# Side-chain replacements in a minibinder for a TetR/AcrR regulator

The target is a TetR/AcrR family transcriptional regulator from Actinomycetota.

Target sequence: MSASPTRRADAQRNREKILAVAREAFAGSGHDISMAEISRRAGVGMATLYRNFASRLELLEALYQDEVDAVCAAAETIEGETPGAVFTAWLHRFLVFTAGKRPIAAELLTHVDGDDPVFGRSRARVLAAGGGLLAAAQEAGEIRRDLALEQILDMIVAMGGINGDTAYLDPIIRAVLDGLRPPAGA

Starting binder sequence: SEEIKKQVIKFLNENKKKILKSLEEAMKEGEDEVFFEMELESGQEVILVLGGEKDDLDEIEVFVIEKEPDGPDDPILKFIFPLGKKEIENQ

Backbone model:
């Protein structure tokens, strides 16, 4: 069966509708939403859903990659008064990414090993995207030079796992970010 | 599994006229899929999601889904089934 250009365009629009519905569901309290419910909310049939994503795992992988794409793109577009402000703003975006995607990552890990290439490639992309921001902030004397981007992001991931409301989390976030300043007498 | 696929294919073959009629009716309403239920020999109930192209019902996509899944509702099977619209209409 050959597809017309209109059918390919419809297939792409359906994929985007499915991803948008799934993104909203996983951003909220709906991370246990079924594939059937996703299809209903997206306004697509279940056959269409399964043609685009053969399994829940494939859908989750696509959502994860979309978020990685977004945090990488943010490294090119975030503005700030100083290189340190740009890097800090990007770290906040990265924190939002890790906190909002924890259920997705947790569910992915029930199906694939933490050593699965999807995680390593995604980590490498994020490190490449943020590396220049860190280097510029360090050259400006605004961020300490004795931590690698890997270590900083690992710290943010760990912090993203802390349960709490804004009042509980804000002092922790401030303490962590304050710790990135150069040591006194440096 | 191959055993579940054989049972589903038998069901599909036994219901070709009904399936074709249901798909044609769905397409008049702007839909491209229909649902059937069947019970496997194990006693397990499944839903068959049968998808077709508006202008080409010689083959259909078949997705087999547990009716009451404990976990994700991913298909346990998917395959292409030769519905054979022309052959059905000649009967």
């Amino acid at each position: 069966m050959s597809a017309s250009p209109t059918r390919r365009a419809d297939a792409q629009r359906n994929r985007e509708k499915i991803l948008a519905v799934a993104r909203e569901a996983f951003a909220g309290s709906g991370h246990d939403i079924s594939m059937a419910e996703i299809s209903r909310r997206a306004g697509v049939g279940m056959a269409t859903l399964y043609r685009n994503f053969a399994s829940r795992l494939e859908l989750l992988e696509a959502l994860y990659q979309d978020e990685v794409d977004a945090v990488c793109a943010a490294a090119e577009t975030i503005e700030g008064e100083t290189p340190g402000a740009v890097f800090t703003a990007w770290l906040h975006r990265f924190l939002v990414f890790t906190a909002g995607k924890r259920p997705i990552a947790a569910e992915l890990l029930t199906h694939v090993d933490g050593d699965d290439p999807v995680f390593g490639r995604s980590r490498a992309r994020v490190l490449a995207a943020g590396g220049g921001l860190l280097a510029a902030a360090q050259e400006a004397g605004e961020i300490r030079r004795d931590l690698a981007l890997e270590q900083i992001l690992d710290m943010i991931v760990a912090m993203g796992g802390i349960n709490g409301d804004t009042a509980y989390l804000d002092p922790i976030i401030r303490a962590v970010l304050d710790g990135l300043r150069p040591p006194a007498g440096a | 599994s191959e055993e579940i696929k054989k049972q589903v294919i038998k069901f599909l073959n036994e219901n070709k006229k009904k399936i074709l009629k249901s798909l044609e009716e769905a397409m008049k309403e702007g839909e491209d899929e229909v649902f059937f239920e069947m019970e496997l020999e194990s006693g397990q109930e499944v839903i068959l999601v049968l998808g077709g192209e508006k202008d080409d019902l010689d083959e259909i996509e078949v997705f087999v889904i547990e009716k009451e899944p404990d976990g994700p509702d991913d298909p346990i099977l998917k395959f292409i089934f030769p519905l054979g619209k022309k052959e059905i209409e000649n009967q």

All structures, and all judgments of stronger, weaker or unchanged binding, come from computation rather than measurement.

## The binder's first helix and loops

The first mutant, K17E, leaves predicted binding about unchanged. It reverses a charge in the binder's first helix, but neither version docks reliably, so the starting design remains the parent sequence, the best so far and the basis for the next mutant.

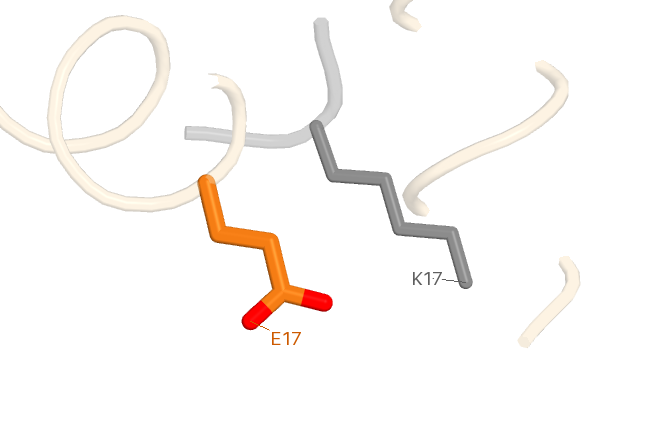
K17E is shown with the old side chain gray and the new one orange; target residues, blue in close-ups, are too distant to appear. In every panel, a dashed line is a polar contact in that particular model; the discussion ignores those that don't recur across predictions.

D32Y+D56Y also ranks about level with the parent sequence and is set aside. Exchanging these acidic loop residues for aromatic ones still gives the binder no dependable placement.

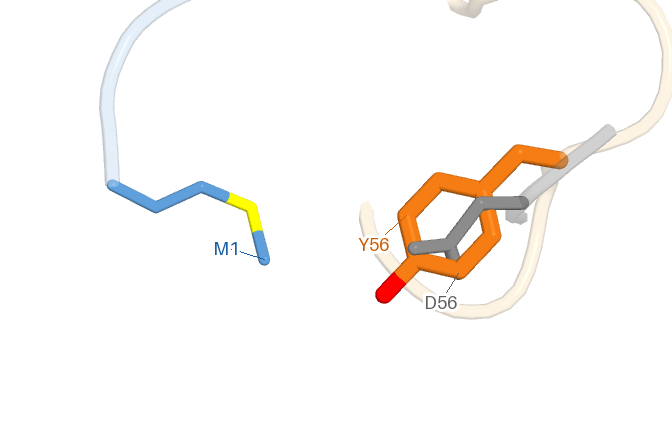
D56Y is shown with target Met1.

## Around the binder's third and fourth strands

E61K is predicted to weaken binding. It turns a negative charge positive on the third strand, but without a trustworthy complex, no contact explains the loss.

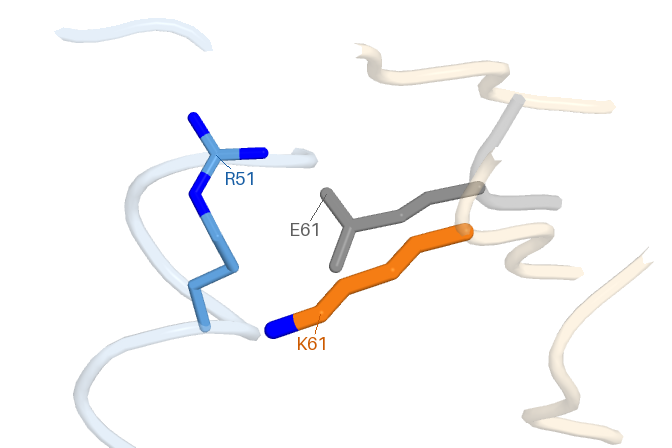
E61K is shown with target Arg51.

With D74N, the modelled interaction gets weaker. This fourth-strand replacement keeps the side chain's shape while removing its charge; docking stays uncertain, and so does the cause.

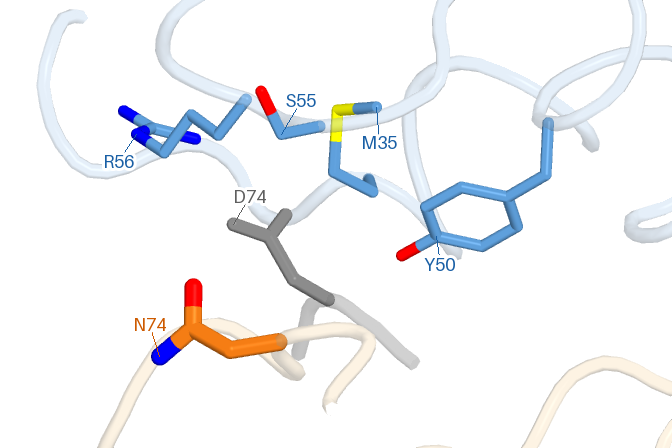
D74N is shown with target Met35, Tyr50, Ser55 and Arg56.

I65E ranks lower too. A carboxylate replaces a hydrophobic side chain on the third strand, again with no reliable contacts to interpret.

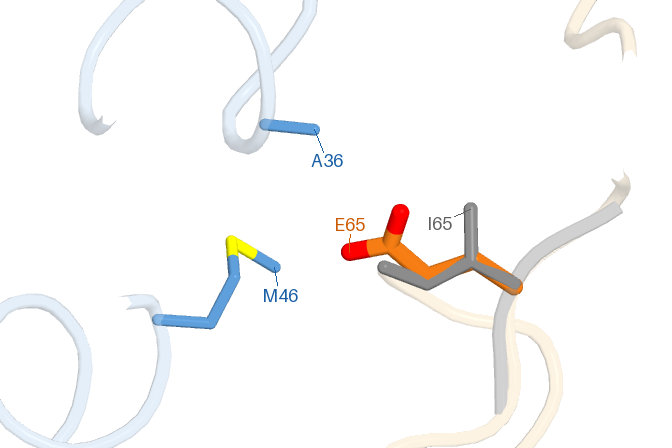
I65E is shown with target Ala36 and Met46, the old binder superimposed on the new pose.

P75L is predicted to strengthen binding greatly. The binder now takes a well-defined position, with its loop residue Leu75 resting against target Tyr50 and Ala54 and making a backbone-to-backbone hydrogen bond with Ala54. Leucine offers a larger nonpolar surface than proline, a less restricted backbone and an amide hydrogen, any of which may help. This mutant becomes the parent sequence.

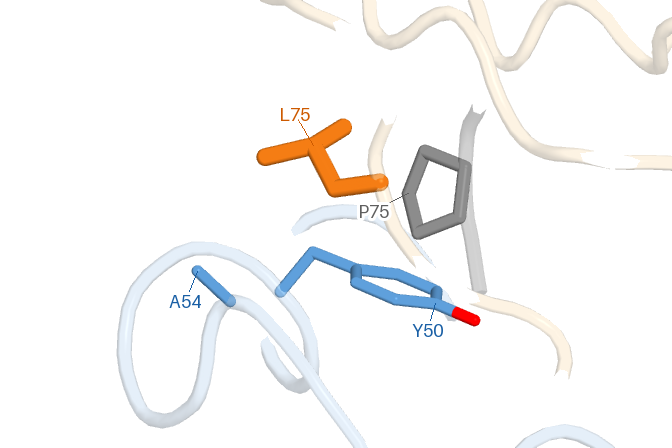
P75L is shown with target Tyr50 and Ala54.

F63R is predicted to be severely damaging. In the parent sequence, third-strand Phe63 lies against target Ala47, Tyr50 and Arg51; with arginine, reliable docking is lost. The replacement probably sacrifices aromatic packing while bringing a positive charge near target Arg51.

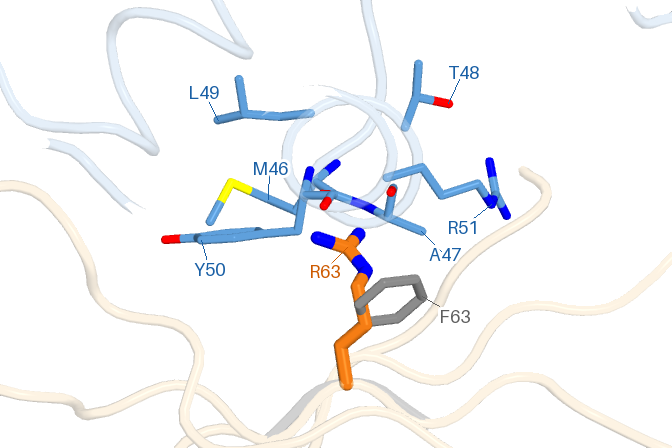
F63R, overlaid on the parent pose, is shown with target Met46, Ala47, Tyr50 and Arg51.

F63D+D74L ranks far lower, and its placement is uncertain. It removes both the binder's Phe63 ring and Asp74, which touched target Ser55 and hydrogen-bonded to the backbone of Arg56. This pair alone cannot show which loss matters.

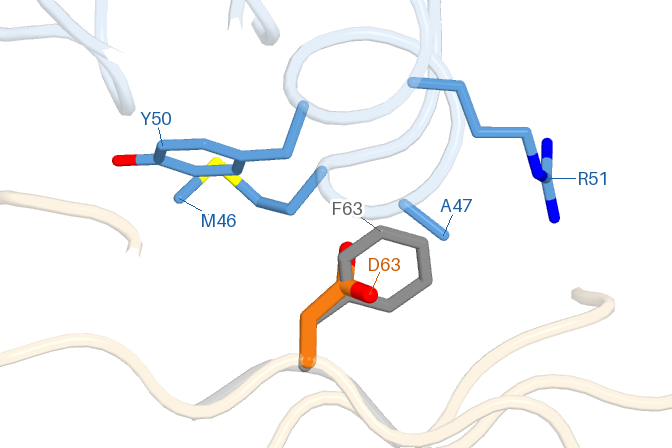
F63D from the double mutant, overlaid on the parent pose, is shown with target Met46, Ala47, Tyr50 and Arg51.

L75G sharply reduces predicted binding and leaves no convincing complex. Glycine could still make a backbone hydrogen bond to target Ala54, but has no side chain to cover that residue and Tyr50. Since proline also fares poorly, leucine's packing seems to matter beyond simply freeing the backbone.

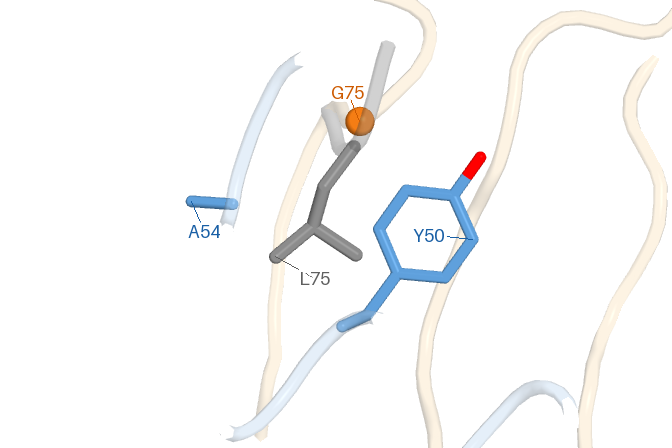
L75G, overlaid on the parent pose, is shown with target Tyr50 and Ala54.

F63D on its own makes the modelled interaction much weaker. The defined docking disappears even with binder Asp74 retained. Both charges now fare badly at position 63, suggesting that the patch formed by target Ala47, Tyr50 and Arg51 favors a broad nonpolar face over a charged partner.

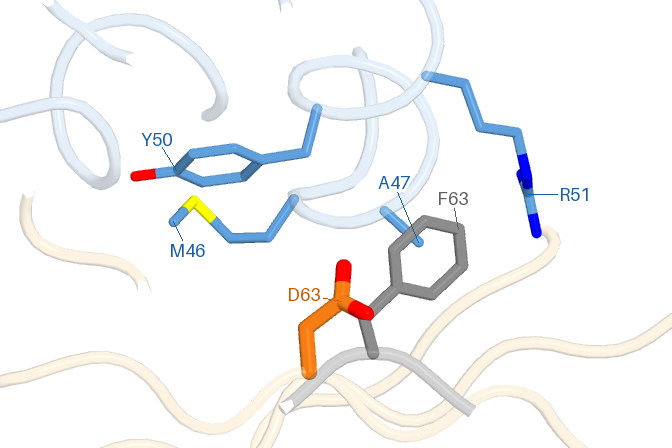
F63D is shown with target Met46, Ala47, Tyr50 and Arg51.

D73G improves predicted binding and joins the parent sequence. Binder Asp73, on the fourth strand, touched target Met35 and hydrogen-bonded to its backbone. Glycine gives up those contacts but keeps the backbone hydrogen bond to target Tyr50. Nearby, binder Pro72 gains packing against target Ala36 and Met46, while binder Asp74 loses its bond to target Arg56. Removing the side chain may let this segment settle better, or spare the cost of stripping water from a carboxylate.

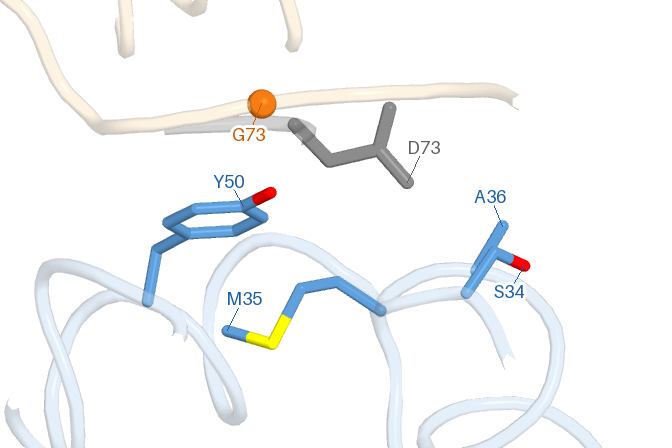
D73G is shown with target Ser34, Met35, Ala36 and Tyr50.

D70N is predicted to be tolerated, without gain, and is not kept. Either side chain at this loop position only grazes target Ser34, which may explain why its charge matters little.

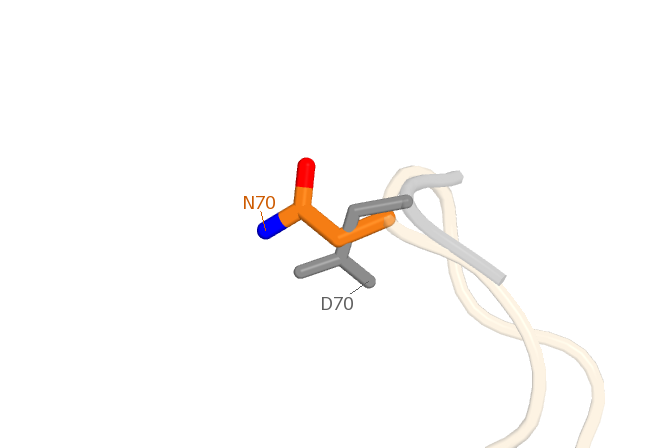
D70N is shown with no target residue near enough to draw.

## Across the binder's sheet

E33M+I65Y is predicted to weaken binding greatly, and the mutant cannot be placed with confidence. Binder Glu33, on the first strand, lay against target Gly45 and Met46 and hydrogen-bonded to the backbone of Met46 and Ala47. Binder Ile65 touched target Tyr50. Lost hydrogen bonding, crowding by the new tyrosine, or both could be responsible.

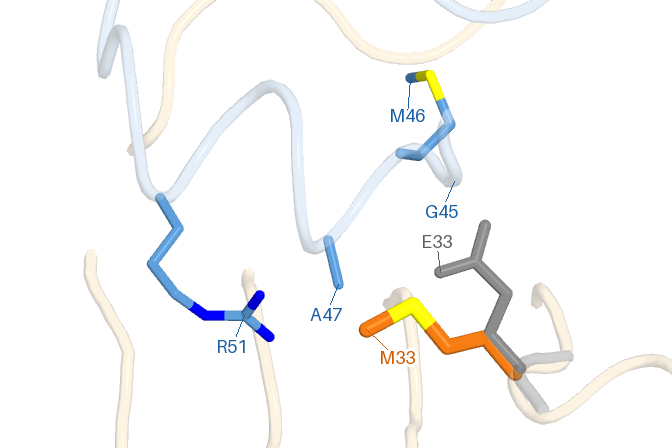
E33M, overlaid on the parent pose, is shown with target Gly45, Met46, Ala47 and Arg51.

E33L alone ranks far lower and likewise loses reliable docking. Target Met46 and Ala47 begin a helix, where exposed backbone amides and a partial positive charge suit a carboxylate. Binder Glu33 probably caps that helix end, which a nonpolar leucine cannot do.

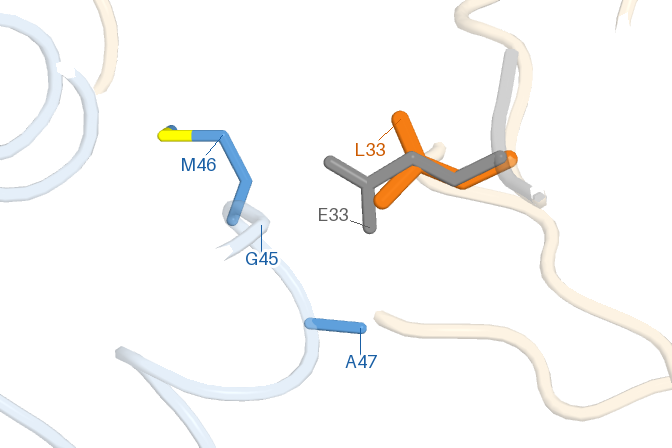
E33L is shown with target Gly45, Met46 and Ala47.

With F35M+I65V, predicted binding is essentially unchanged, and the parent sequence stays. The binder's new Met35, on the first strand, still touches target Met46, and its Val65 still meets target Tyr50. Binder Asp74 regains its bond to target Arg56, while binder Pro72 leaves target Ala36. These smaller hydrophobic residues appear adequate, at least together.

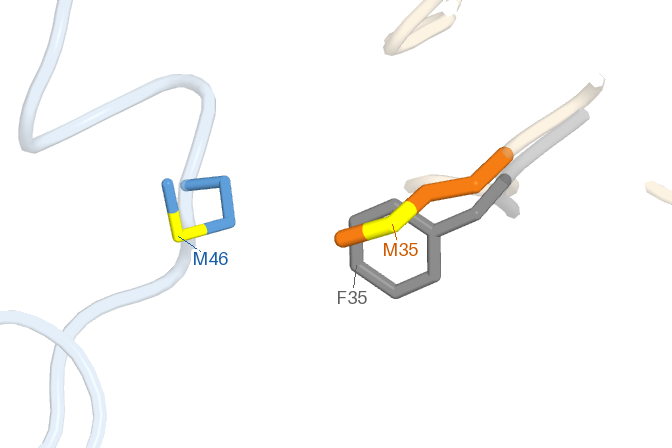
F35M is shown with target Met46.

G51P+I65A is predicted to be advantageous, and both replacements are carried forward. On the binder's second strand, Pro51 reaches target Ala47, where glycine had no lasting contact, and on the third, Ala65 still touches target Tyr50. Binder Asp70 gains a hydrogen bond to target Ser34, though it nears the similarly charged Glu37, and binder Asp74 bonds to the target's Arg56 backbone. Binder Val49 and Pro72 lose contact with target Ala47 and Ala36, respectively. The binder seems to shift its seating, but this pair alone cannot assign the credit.

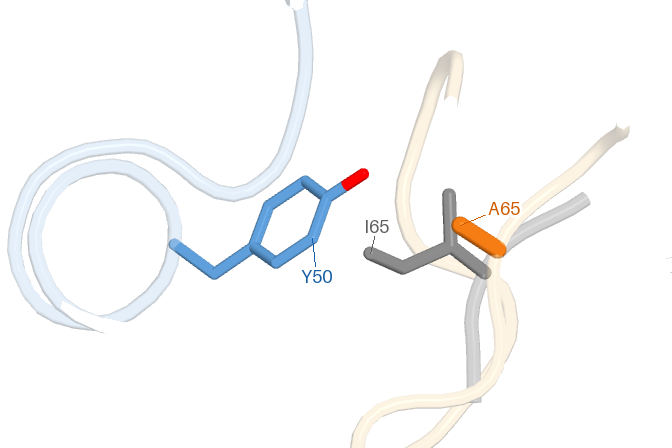
I65A is shown with target Tyr50.

E53D+D74N ranks about the same and is not adopted. Shortening the binder's loop residue Glu53 breaks its salt bridge with target Arg51, while binder Asn74 preserves the contact with target Ser55 and the hydrogen bond to the Arg56 backbone. Unless the effects cancel, neither that bridge nor the charge at position 74 seems essential here. D74N ranked lower in the starting design, so its effect may depend on context.

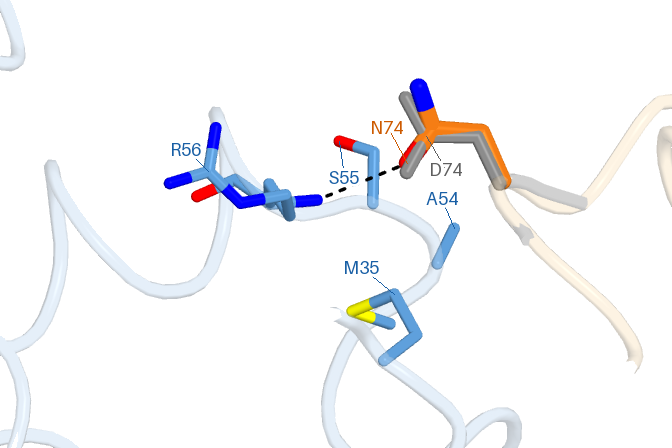
D74N is shown with target Met35, Ala54, Ser55 and Arg56.

A65I, which restores isoleucine while keeping binder Pro51, reduces predicted binding. Both side chains touch target Tyr50, but the surrounding changes reverse: binder Asp70 leaves target Ser34 and Glu37, binder Asp74 loses its bond to target Arg56, and binder Val49 and Pro72 recover their earlier packing. This isolates a benefit from alanine in this background, perhaps because its small size lets the neighboring segment sit more favorably.

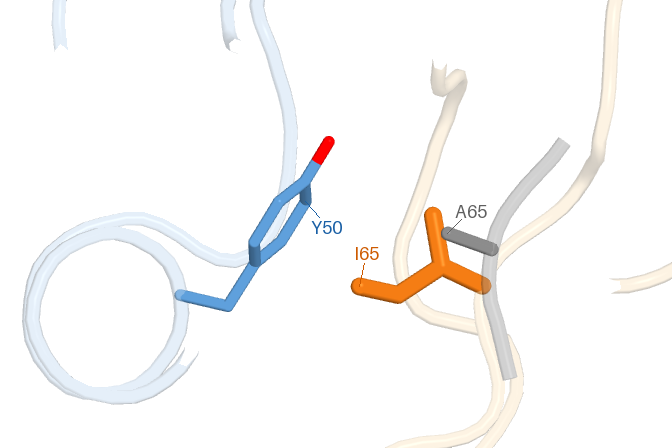
A65I is shown with target Tyr50.

## The whole interface

The best design is G51P+I65A+D73G+P75L, which ranks far above the start and has a confidently predicted interface.

Final binder sequence: SEEIKKQVIKFLNENKKKILKSLEEAMKEGEDEVFFEMELESGQEVILVLPGEKDDLDEIEVFVAEKEPDGPGDLILKFIFPLGKKEIENQ

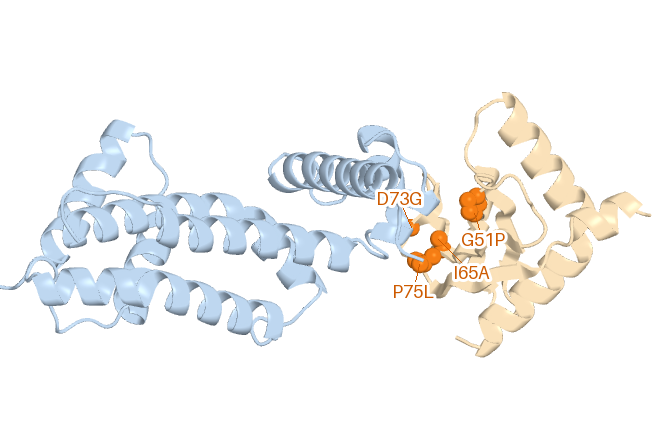
The final complex is shown with the target pale blue, the binder pale orange and side chains that differ from the start as orange spheres.

The predictions favor a binder that surrounds target Tyr50 with nonpolar side chains: an aromatic ring at position 63, a leucine at 75 whose backbone also pairs with target Ala54, and, alongside Pro51, a small alanine at 65. They also favor glutamate at binder position 33 to meet the target backbone at Met46 and Ala47, and glycine over aspartate at position 73.

Binder positions 35, 53, 70 and 74 appear more accommodating of conservative replacements, although most were tolerated only in pairs and D74N was unfavorable at the start. Binder Glu61 forms a salt bridge with target Arg51 in the final model, a plausible reason to keep it acidic. Above all, the predictions argue against a charge at binder position 63, a hydrophobic replacement at 33, and glycine or proline at 75.